Biochemist: The target is a STAS domain-containing protein from Streptomyces.

Target sequence: MSISWSFEEPRGVAVMRVAGYLGSNAVDRFSEGFGWVAARSTGTVLLEVSELLGWSAEGEAAVLQAAAALKERERSLAVCGPGHLEATRLWTDQVHSMTVYADLDAALSAEAPSSG

Starting antibody Fv: VH: QVQLQQSDAELVKPGASVKISCKASGYTFTDYYMHWAKQKPEQGLEWIGYIDPRFGTTKYNEKFKGKATLTADKSSSTAYMQLNSLTSEDSAVYFCKRSTLDHWGQGTTLTVSS VL: DIQMTQSPASLSVSVGETVTITCRASENIESALAWYQQKQGKSPQLLVYAADNLADGVPSRFSGSGSGTQYSLKINSLQSEDFGSYYCQHIYDLVFTFGGGTRLEIK

In silico complex, binder last:
Amino acid sequence: MSISWSFEEPRGVAVMRVAGYLGSNAVDRFSEGFGWVAARSTGTVLLEVSELLGWSAEGEAAVLQAAAALKERERSLAVCGPGHLEATRLWTDQVHSMTVYADLDAALSAEAPSSG
Amino acid sequence: QVQLQQSDAELVKPGASVKISCKASGYTFTDYYMHWAKQKPEQGLEWIGYIDPRFGTTKYNEKFKGKATLTADKSSSTAYMQLNSLTSEDSAVYFCKRSTLDHWGQGTTLTVSS
Amino acid sequence: DIQMTQSPASLSVSVGETVTITCRASENIESALAWYQQKQGKSPQLLVYAADNLADGVPSRFSGSGSGTQYSLKINSLQSEDFGSYYCQHIYDLVFTFGGGTRLEIK
């Protein structure tokens, strides 16, 4: 099993954490997990990737497809904690068009409902 | 600065158990998996398993199931590996490492001798 | 488990030579491969990740290449500090196996 994932809703924001390598053999598991998370949440989904070690072209396409699926419902997919992924040539211009946060705290500060 | 400090070398008798520690600093301990690897002279490196310190979930190389038990203590930012029923085949240097791509501990030498 | 066959097991070379070390995976690992250098008595250090990306601080005389099942680490103009052992590891799927290692020695 090349990935594992978990779901939590800190401060009311959907967070899907993905760990491992998102290669061709993991796309189905990612897409099924993402569908489960999307069905049980509203608003932005944060994809937390601090333990995501990398992805193949097929894995990247699955993430972009997830972002597109949310966009059809006027929702967003944002990425947090991509450290080493940003340093690799695995990031394309399409991935850079998504909102990216340095870590979960920054993402929650931006995406959680305003207290205000 | 990320640092993984492992416990001191151990000299133990066959049949005993040992618990090797790996204390993490310089980052948020619960944000990263902790991996363990074994290195014997002449046999290279073997991946043992990992622990997710946030939830305590583990995955093991089947070769090490029953031999190794991985735990983590969030309050001390310390990961542990217990090795049971030691034999001379367990004599090796054991490393902890944060995720599969970066920072390794300095290694703990285990010698099992009668 | 995905097996990593690393070659050569050892190599005796002189400073200034160019060295190539190879790893073959038993199945497609889609460039999910790291290279490590280990000097005697020390822990391994990351050289290359994702098959061809140099880790921070690694000299440009090191390069990684390959795809699918075949991967290589190349060291151009070998320096005295490059002697030691080298390992590949795939991170494609559990179990994250290492290659058998290559010991690089001074001729």

Structural biologist: All structures and binding effects here are computed rather than measured.

Biochemist: Numbering sequentially along each chain, the first design combines heavy R54E, light N53Q and light Y92N. Heavy R54 sits near the like-charged target R17, light N53 touches target T88, and light Y92 lies against target Y21 and hydrogen-bonds to target N25. Do these mutations improve recognition?

Structural biologist: No, predicted recognition is far worse than for the starting antibody, our reference. No reliable binding arrangement emerges, and the blame cannot be assigned to one mutation.

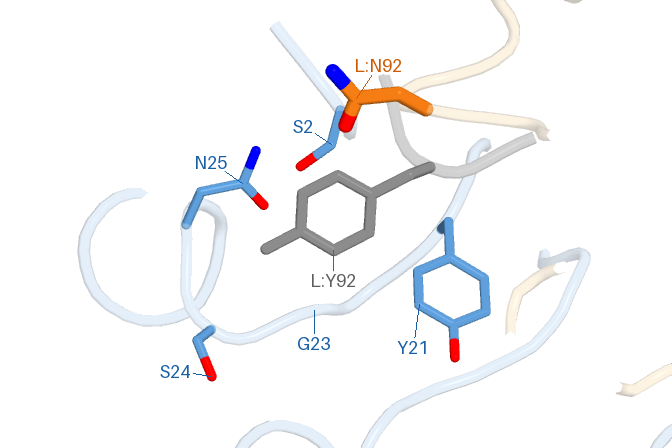
Light Y92N is overlaid on the reference pose near target Y21 and N25, with the old side chain gray, the new one orange and target residues blue. Each close-up shows one of several predicted models, with close polar atoms joined by dashes; some don't hold up in repeat predictions, and the text doesn't count them.

Biochemist: Light A32, in CDR-L1, rests against target Y21. True or false: light A32M would impair recognition?

Structural biologist: True, predicted recognition is severely impaired. The antibody cannot be placed confidently, but methionine is probably too long for the space alanine occupies beside that ring.

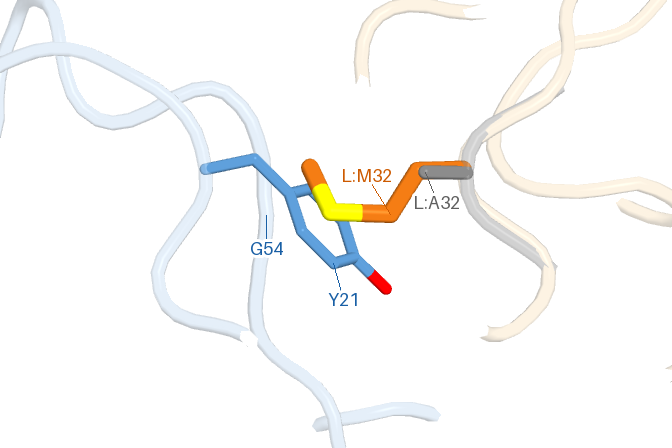
Light A32M is overlaid on the reference pose beside target Y21 and G54.

Biochemist: Light I91, in CDR-L3, contacts target L53. If we make light I91S, do we lose predicted affinity?

Structural biologist: Yes, it falls. The new contacts are uncertain, though a small polar serine would plausibly give up hydrophobic contact with that leucine.

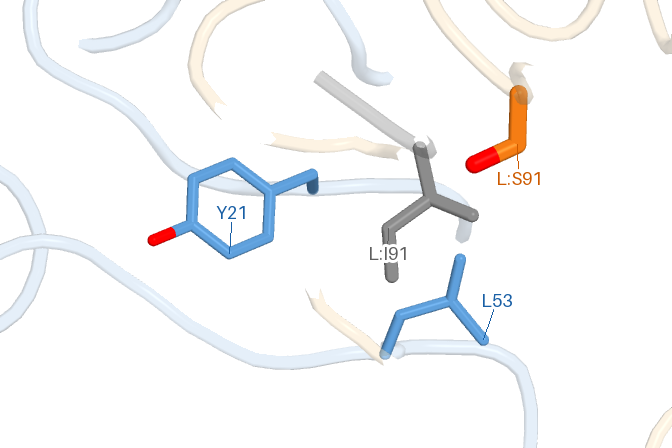
Light I91S is shown with target Y21 and L53.

Biochemist: What would you expect light I91L with light Y92F to do to binding strength? The original pair touches target L53, Y21 and N25.

Structural biologist: Probably weaken it, and the modelled pose is unreliable. Leucine branches differently and phenylalanine lacks tyrosine's hydrogen-bonding hydroxyl, so either conservative change could matter.

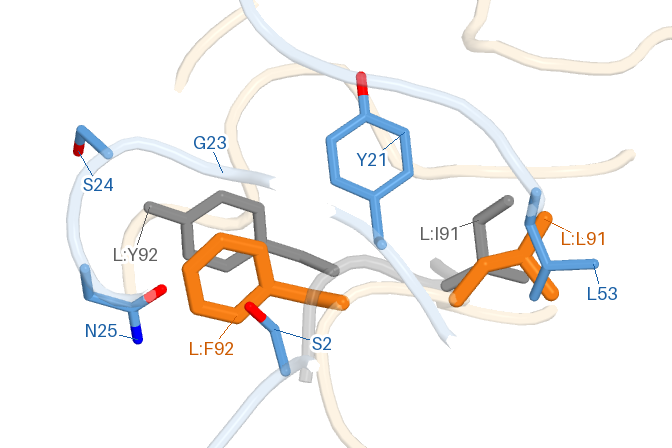
Light I91L and Y92F appear with target Y21, N25 and L53.

Biochemist: Heavy Y33 contacts target A19 and E51, with a backbone hydrogen bond to the latter. Light D93 hydrogen-bonds to the backbone of target M1 and S2. With heavy Y33H and light D93E, would predicted binding suffer?

Structural biologist: No, it is predicted to improve, and this design becomes the reference. Heavy H33 only grazes target S4, and light E93 only grazes target N25. These sparser contacts do not explain the gain, and neither mutation can take sole credit.

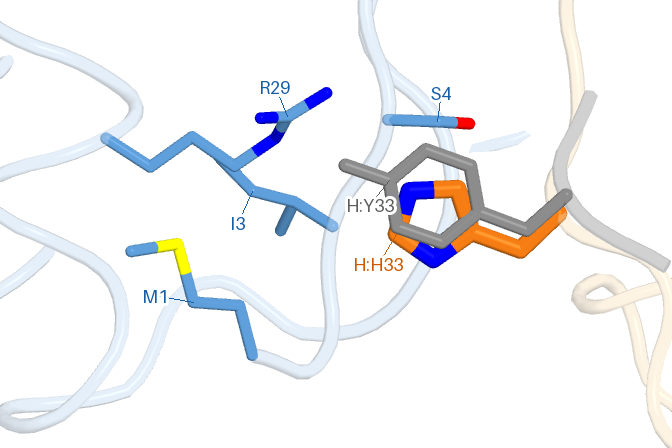
Heavy Y33H is shown near target M1, I3 and S4, with the old antibody overlaid on the new pose.

Biochemist: Light S31 just brushes target Y21. Is light S31D predicted to be a gain-of-affinity mutation?

Structural biologist: Yes, computed affinity improves, so it joins the reference. Aspartate makes the same marginal contact. Its negative charge might alter local electrostatics or the loop's shape, but no new contact at this position accounts for the benefit.

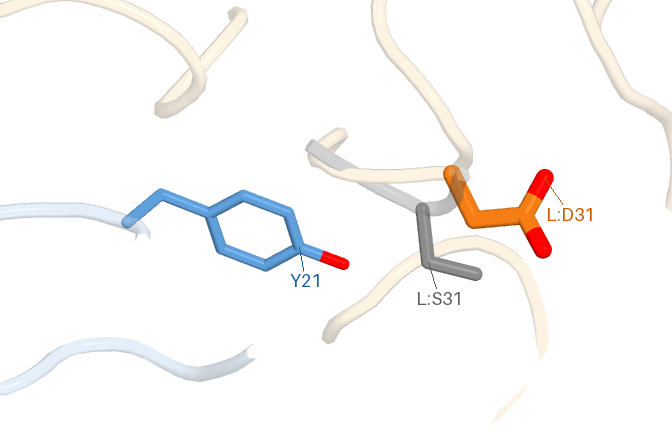
Light S31D is shown beside target Y21.

Biochemist: Heavy T57 has no consistent target contact, while heavy T100, in CDR-H3, leans on target L53. Does heavy T57E with heavy T100N confer better recognition?

Structural biologist: No, modelled recognition worsens. Neither new residue engages the target steadily. Light Y92 also loses its hydrogen bond to target N25, and light F96 its contact with target L53. The more polar asparagine may suit that leucine poorly, although the added glutamate could contribute.

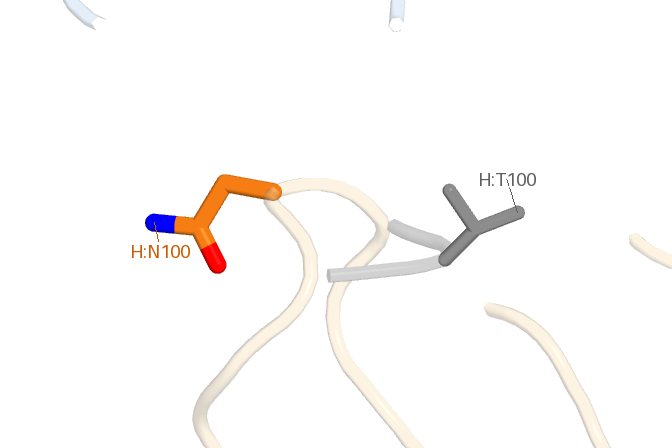
Heavy T100N is shown with the old antibody overlaid on the new pose and no target residue close enough to draw.

Biochemist: Heavy Y32, in CDR-H1, lies against target E51. Suppose I say heavy Y32F would impair recognition. Is that true?

Structural biologist: True, and the predicted loss is large. Phenylalanine still meets target E51 and adds a backbone hydrogen bond. Elsewhere, however, heavy F55 loses target S6, and heavy L101 and light F96 both lose target L53. I infer that the tyrosine hydroxyl helps set how the whole antibody sits.

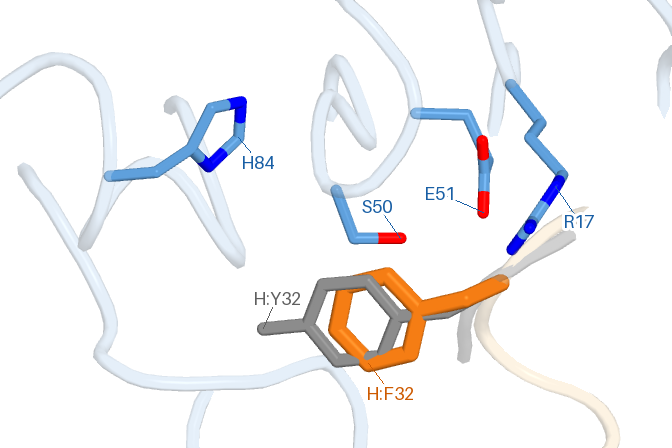
Heavy Y32F appears among target R17, S50, E51 and H84.

Biochemist: Light E93 now skims target M1, S2 and N25. Does light E93I cost us predicted affinity?

Structural biologist: Yes, it falls sharply, with no dependable pose. A branched hydrophobic side chain may be ill suited to the polar groups around the target's N-terminus, however faint the original contact.

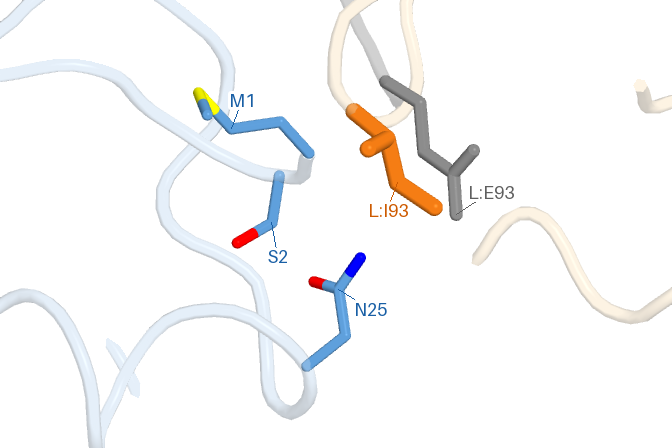
Light E93I is overlaid on the reference pose near target M1, S2 and N25.

Biochemist: Light Y92 still contacts target Y21 and hydrogen-bonds to target N25. What do you expect light Y92H alone to do to binding strength?

Structural biologist: Probably weaken it greatly. The prediction settles on no clear arrangement. Histidine is aromatic and can hydrogen-bond, but it may lack the size and reach to serve both partners.

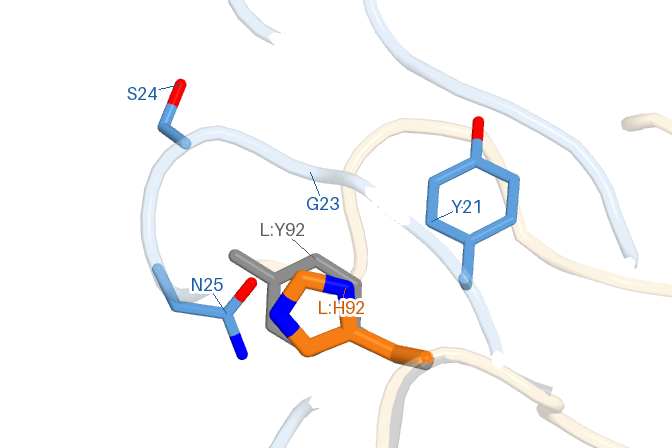
Light Y92H is overlaid on the reference pose beside target Y21, G23, S24 and N25.

Biochemist: Heavy F55 touches target S6 and E8, light D52 now has no stable target partner, and light E93 skims target M1, S2 and N25. If heavy F55N, light D52S and light E93D were made, would predicted binding suffer?

Structural biologist: No, predicted binding improves, and all three enter the reference. Heavy N55 and light S52 make no lasting contact, while the restored light D93 brushes the same residues as the glutamate. Light Y92 gains a backbone hydrogen bond to target N25, so CDR-L3 may sit better, though which mutation helps is unresolved.

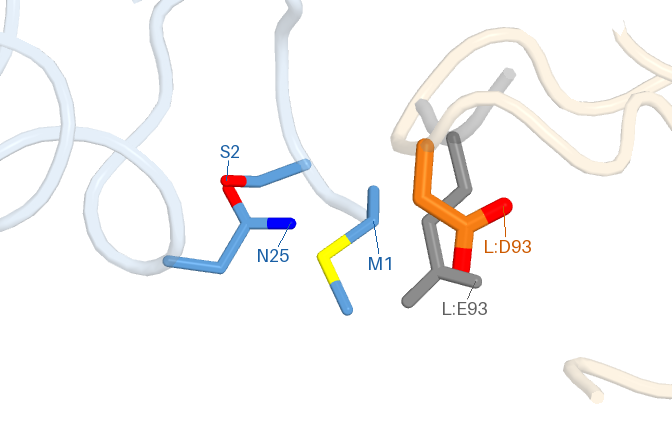
Light E93D is shown with target M1, S2 and N25.

Biochemist: Heavy L101 contacts target H84, light I29 grazes target Y21, and light Y92 holds target Y21 and N25. Is heavy L101H with light I29Y and light Y92Q a predicted gain in affinity?

Structural biologist: No, computed affinity is greatly reduced, and the new contacts cannot be trusted. Losing the light Y92 ring is a plausible cause, but so are added bulk in CDR-L1 and added polarity in CDR-H3.

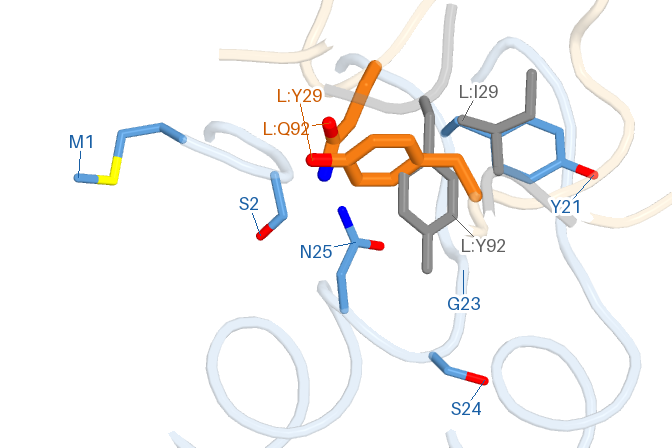
Light Y92Q and I29Y are overlaid on the reference pose near target Y21, S24 and N25.

Biochemist: Heavy R54 lies against target R17 despite their like charges, and light Y92 hydrogen-bonds to target N25 beside target Y21. Does heavy R54S with light Y92F improve recognition?

Structural biologist: No, predicted recognition is much worse. Heavy S54 has no steady contact. Light F92 still touches both target residues but loses the hydrogen bonds. That suggests a ring alone is insufficient, although removing the arginine may also hurt.

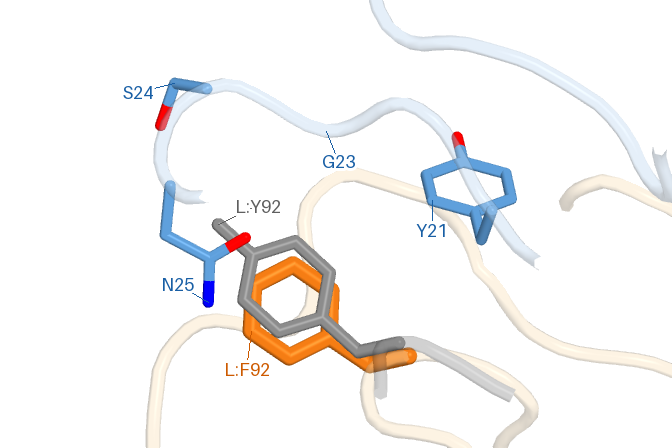
Light Y92F appears with target Y21, G23, S24 and N25.

Biochemist: Heavy R54 meets target R17, and light D31 brushes target Y21. Light L94 nestles against target M1, I3 and S4, its backbone hydrogen-bonded to that of M1. Heavy R54N with light D31Y and light L94I would impair recognition: true?

Structural biologist: True, the predicted impairment is severe, and no convincing pose remains. Isoleucine branches close to the backbone and might disturb the pairing with the target's N-terminus, but its effect cannot be separated from the others.

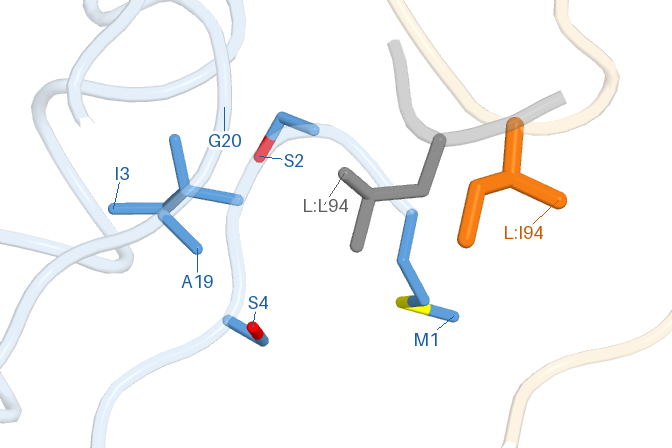
Light L94I is overlaid on the reference pose near target M1, I3 and S4.

Biochemist: Light E30 hydrogen-bonds to target Y21 and S24 and touches target S56, near the like-charged target E58. Light D31 grazes target Y21, and the framework residue light Y49 contacts target T88. If we make light E30Q, D31Y and Y49H, do we lose predicted affinity?

Structural biologist: Yes, it drops steeply, and the antibody's placement is uncertain. Any relief of repulsion may be outweighed by altered hydrogen bonding, crowding or a poorer fit to target T88.

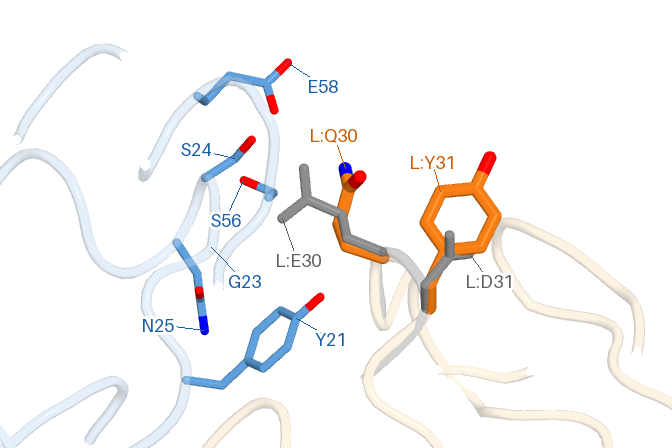
Light E30Q and D31Y are overlaid on the reference pose near target Y21, S24, S56 and E58.

Biochemist: Which design is best overall?

Structural biologist: The one carrying heavy Y33H and F55N with light S31D and D52S. It is predicted to bind far better than the starting antibody, with moderate confidence in its interface.

Its sequence is: VH: QVQLQQSDAELVKPGASVKISCKASGYTFTDYHMHWAKQKPEQGLEWIGYIDPRNGTTKYNEKFKGKATLTADKSSSTAYMQLNSLTSEDSAVYFCKRSTLDHWGQGTTLTVSS VL: DIQMTQSPASLSVSVGETVTITCRASENIEDALAWYQQKQGKSPQLLVYAASNLADGVPSRFSGSGSGTQYSLKINSLQSEDFGSYYCQHIYDLVFTFGGGTRLEIK

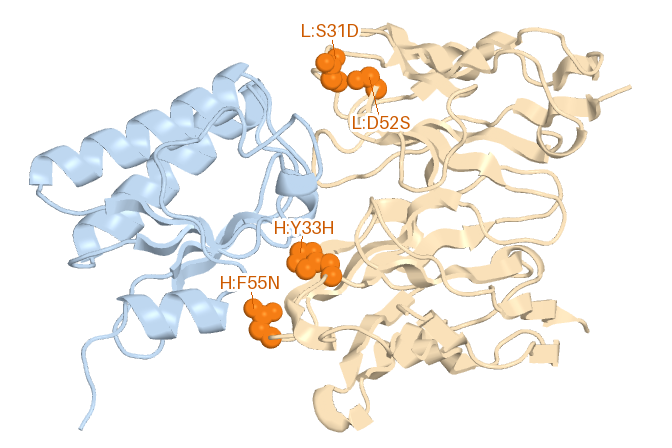
The final complex shows the target in pale blue and the antibody in pale orange, with side chains that differ from the start as orange spheres.

Biochemist: What does this target want from a binder?

Structural biologist: The predictions favor a close fit around target Y21 and N25, with a small alanine at light 32 and tyrosine at light 92. Target L53 takes nonpolar contact from light I91, light F96 and heavy T100. Beside target E51, heavy 32 favors tyrosine over phenylalanine. At the rim, aspartate beats serine at light 31, and an acidic residue beats isoleucine at light 93.

Light E30, Y49 and L94 and heavy R54 and L101 also carry the modelled interface, though, like heavy T100, they change only in combinations, so their individual needs are less certain. Heavy D52 adds a salt bridge to target R17.

The predictions argue against enlarging light A32, making light I91 small and polar, or replacing light Y92 or heavy Y32. Nor do they support assuming that nearby like charges need fixing: every combination that replaces heavy R54 or light E30 fares far worse.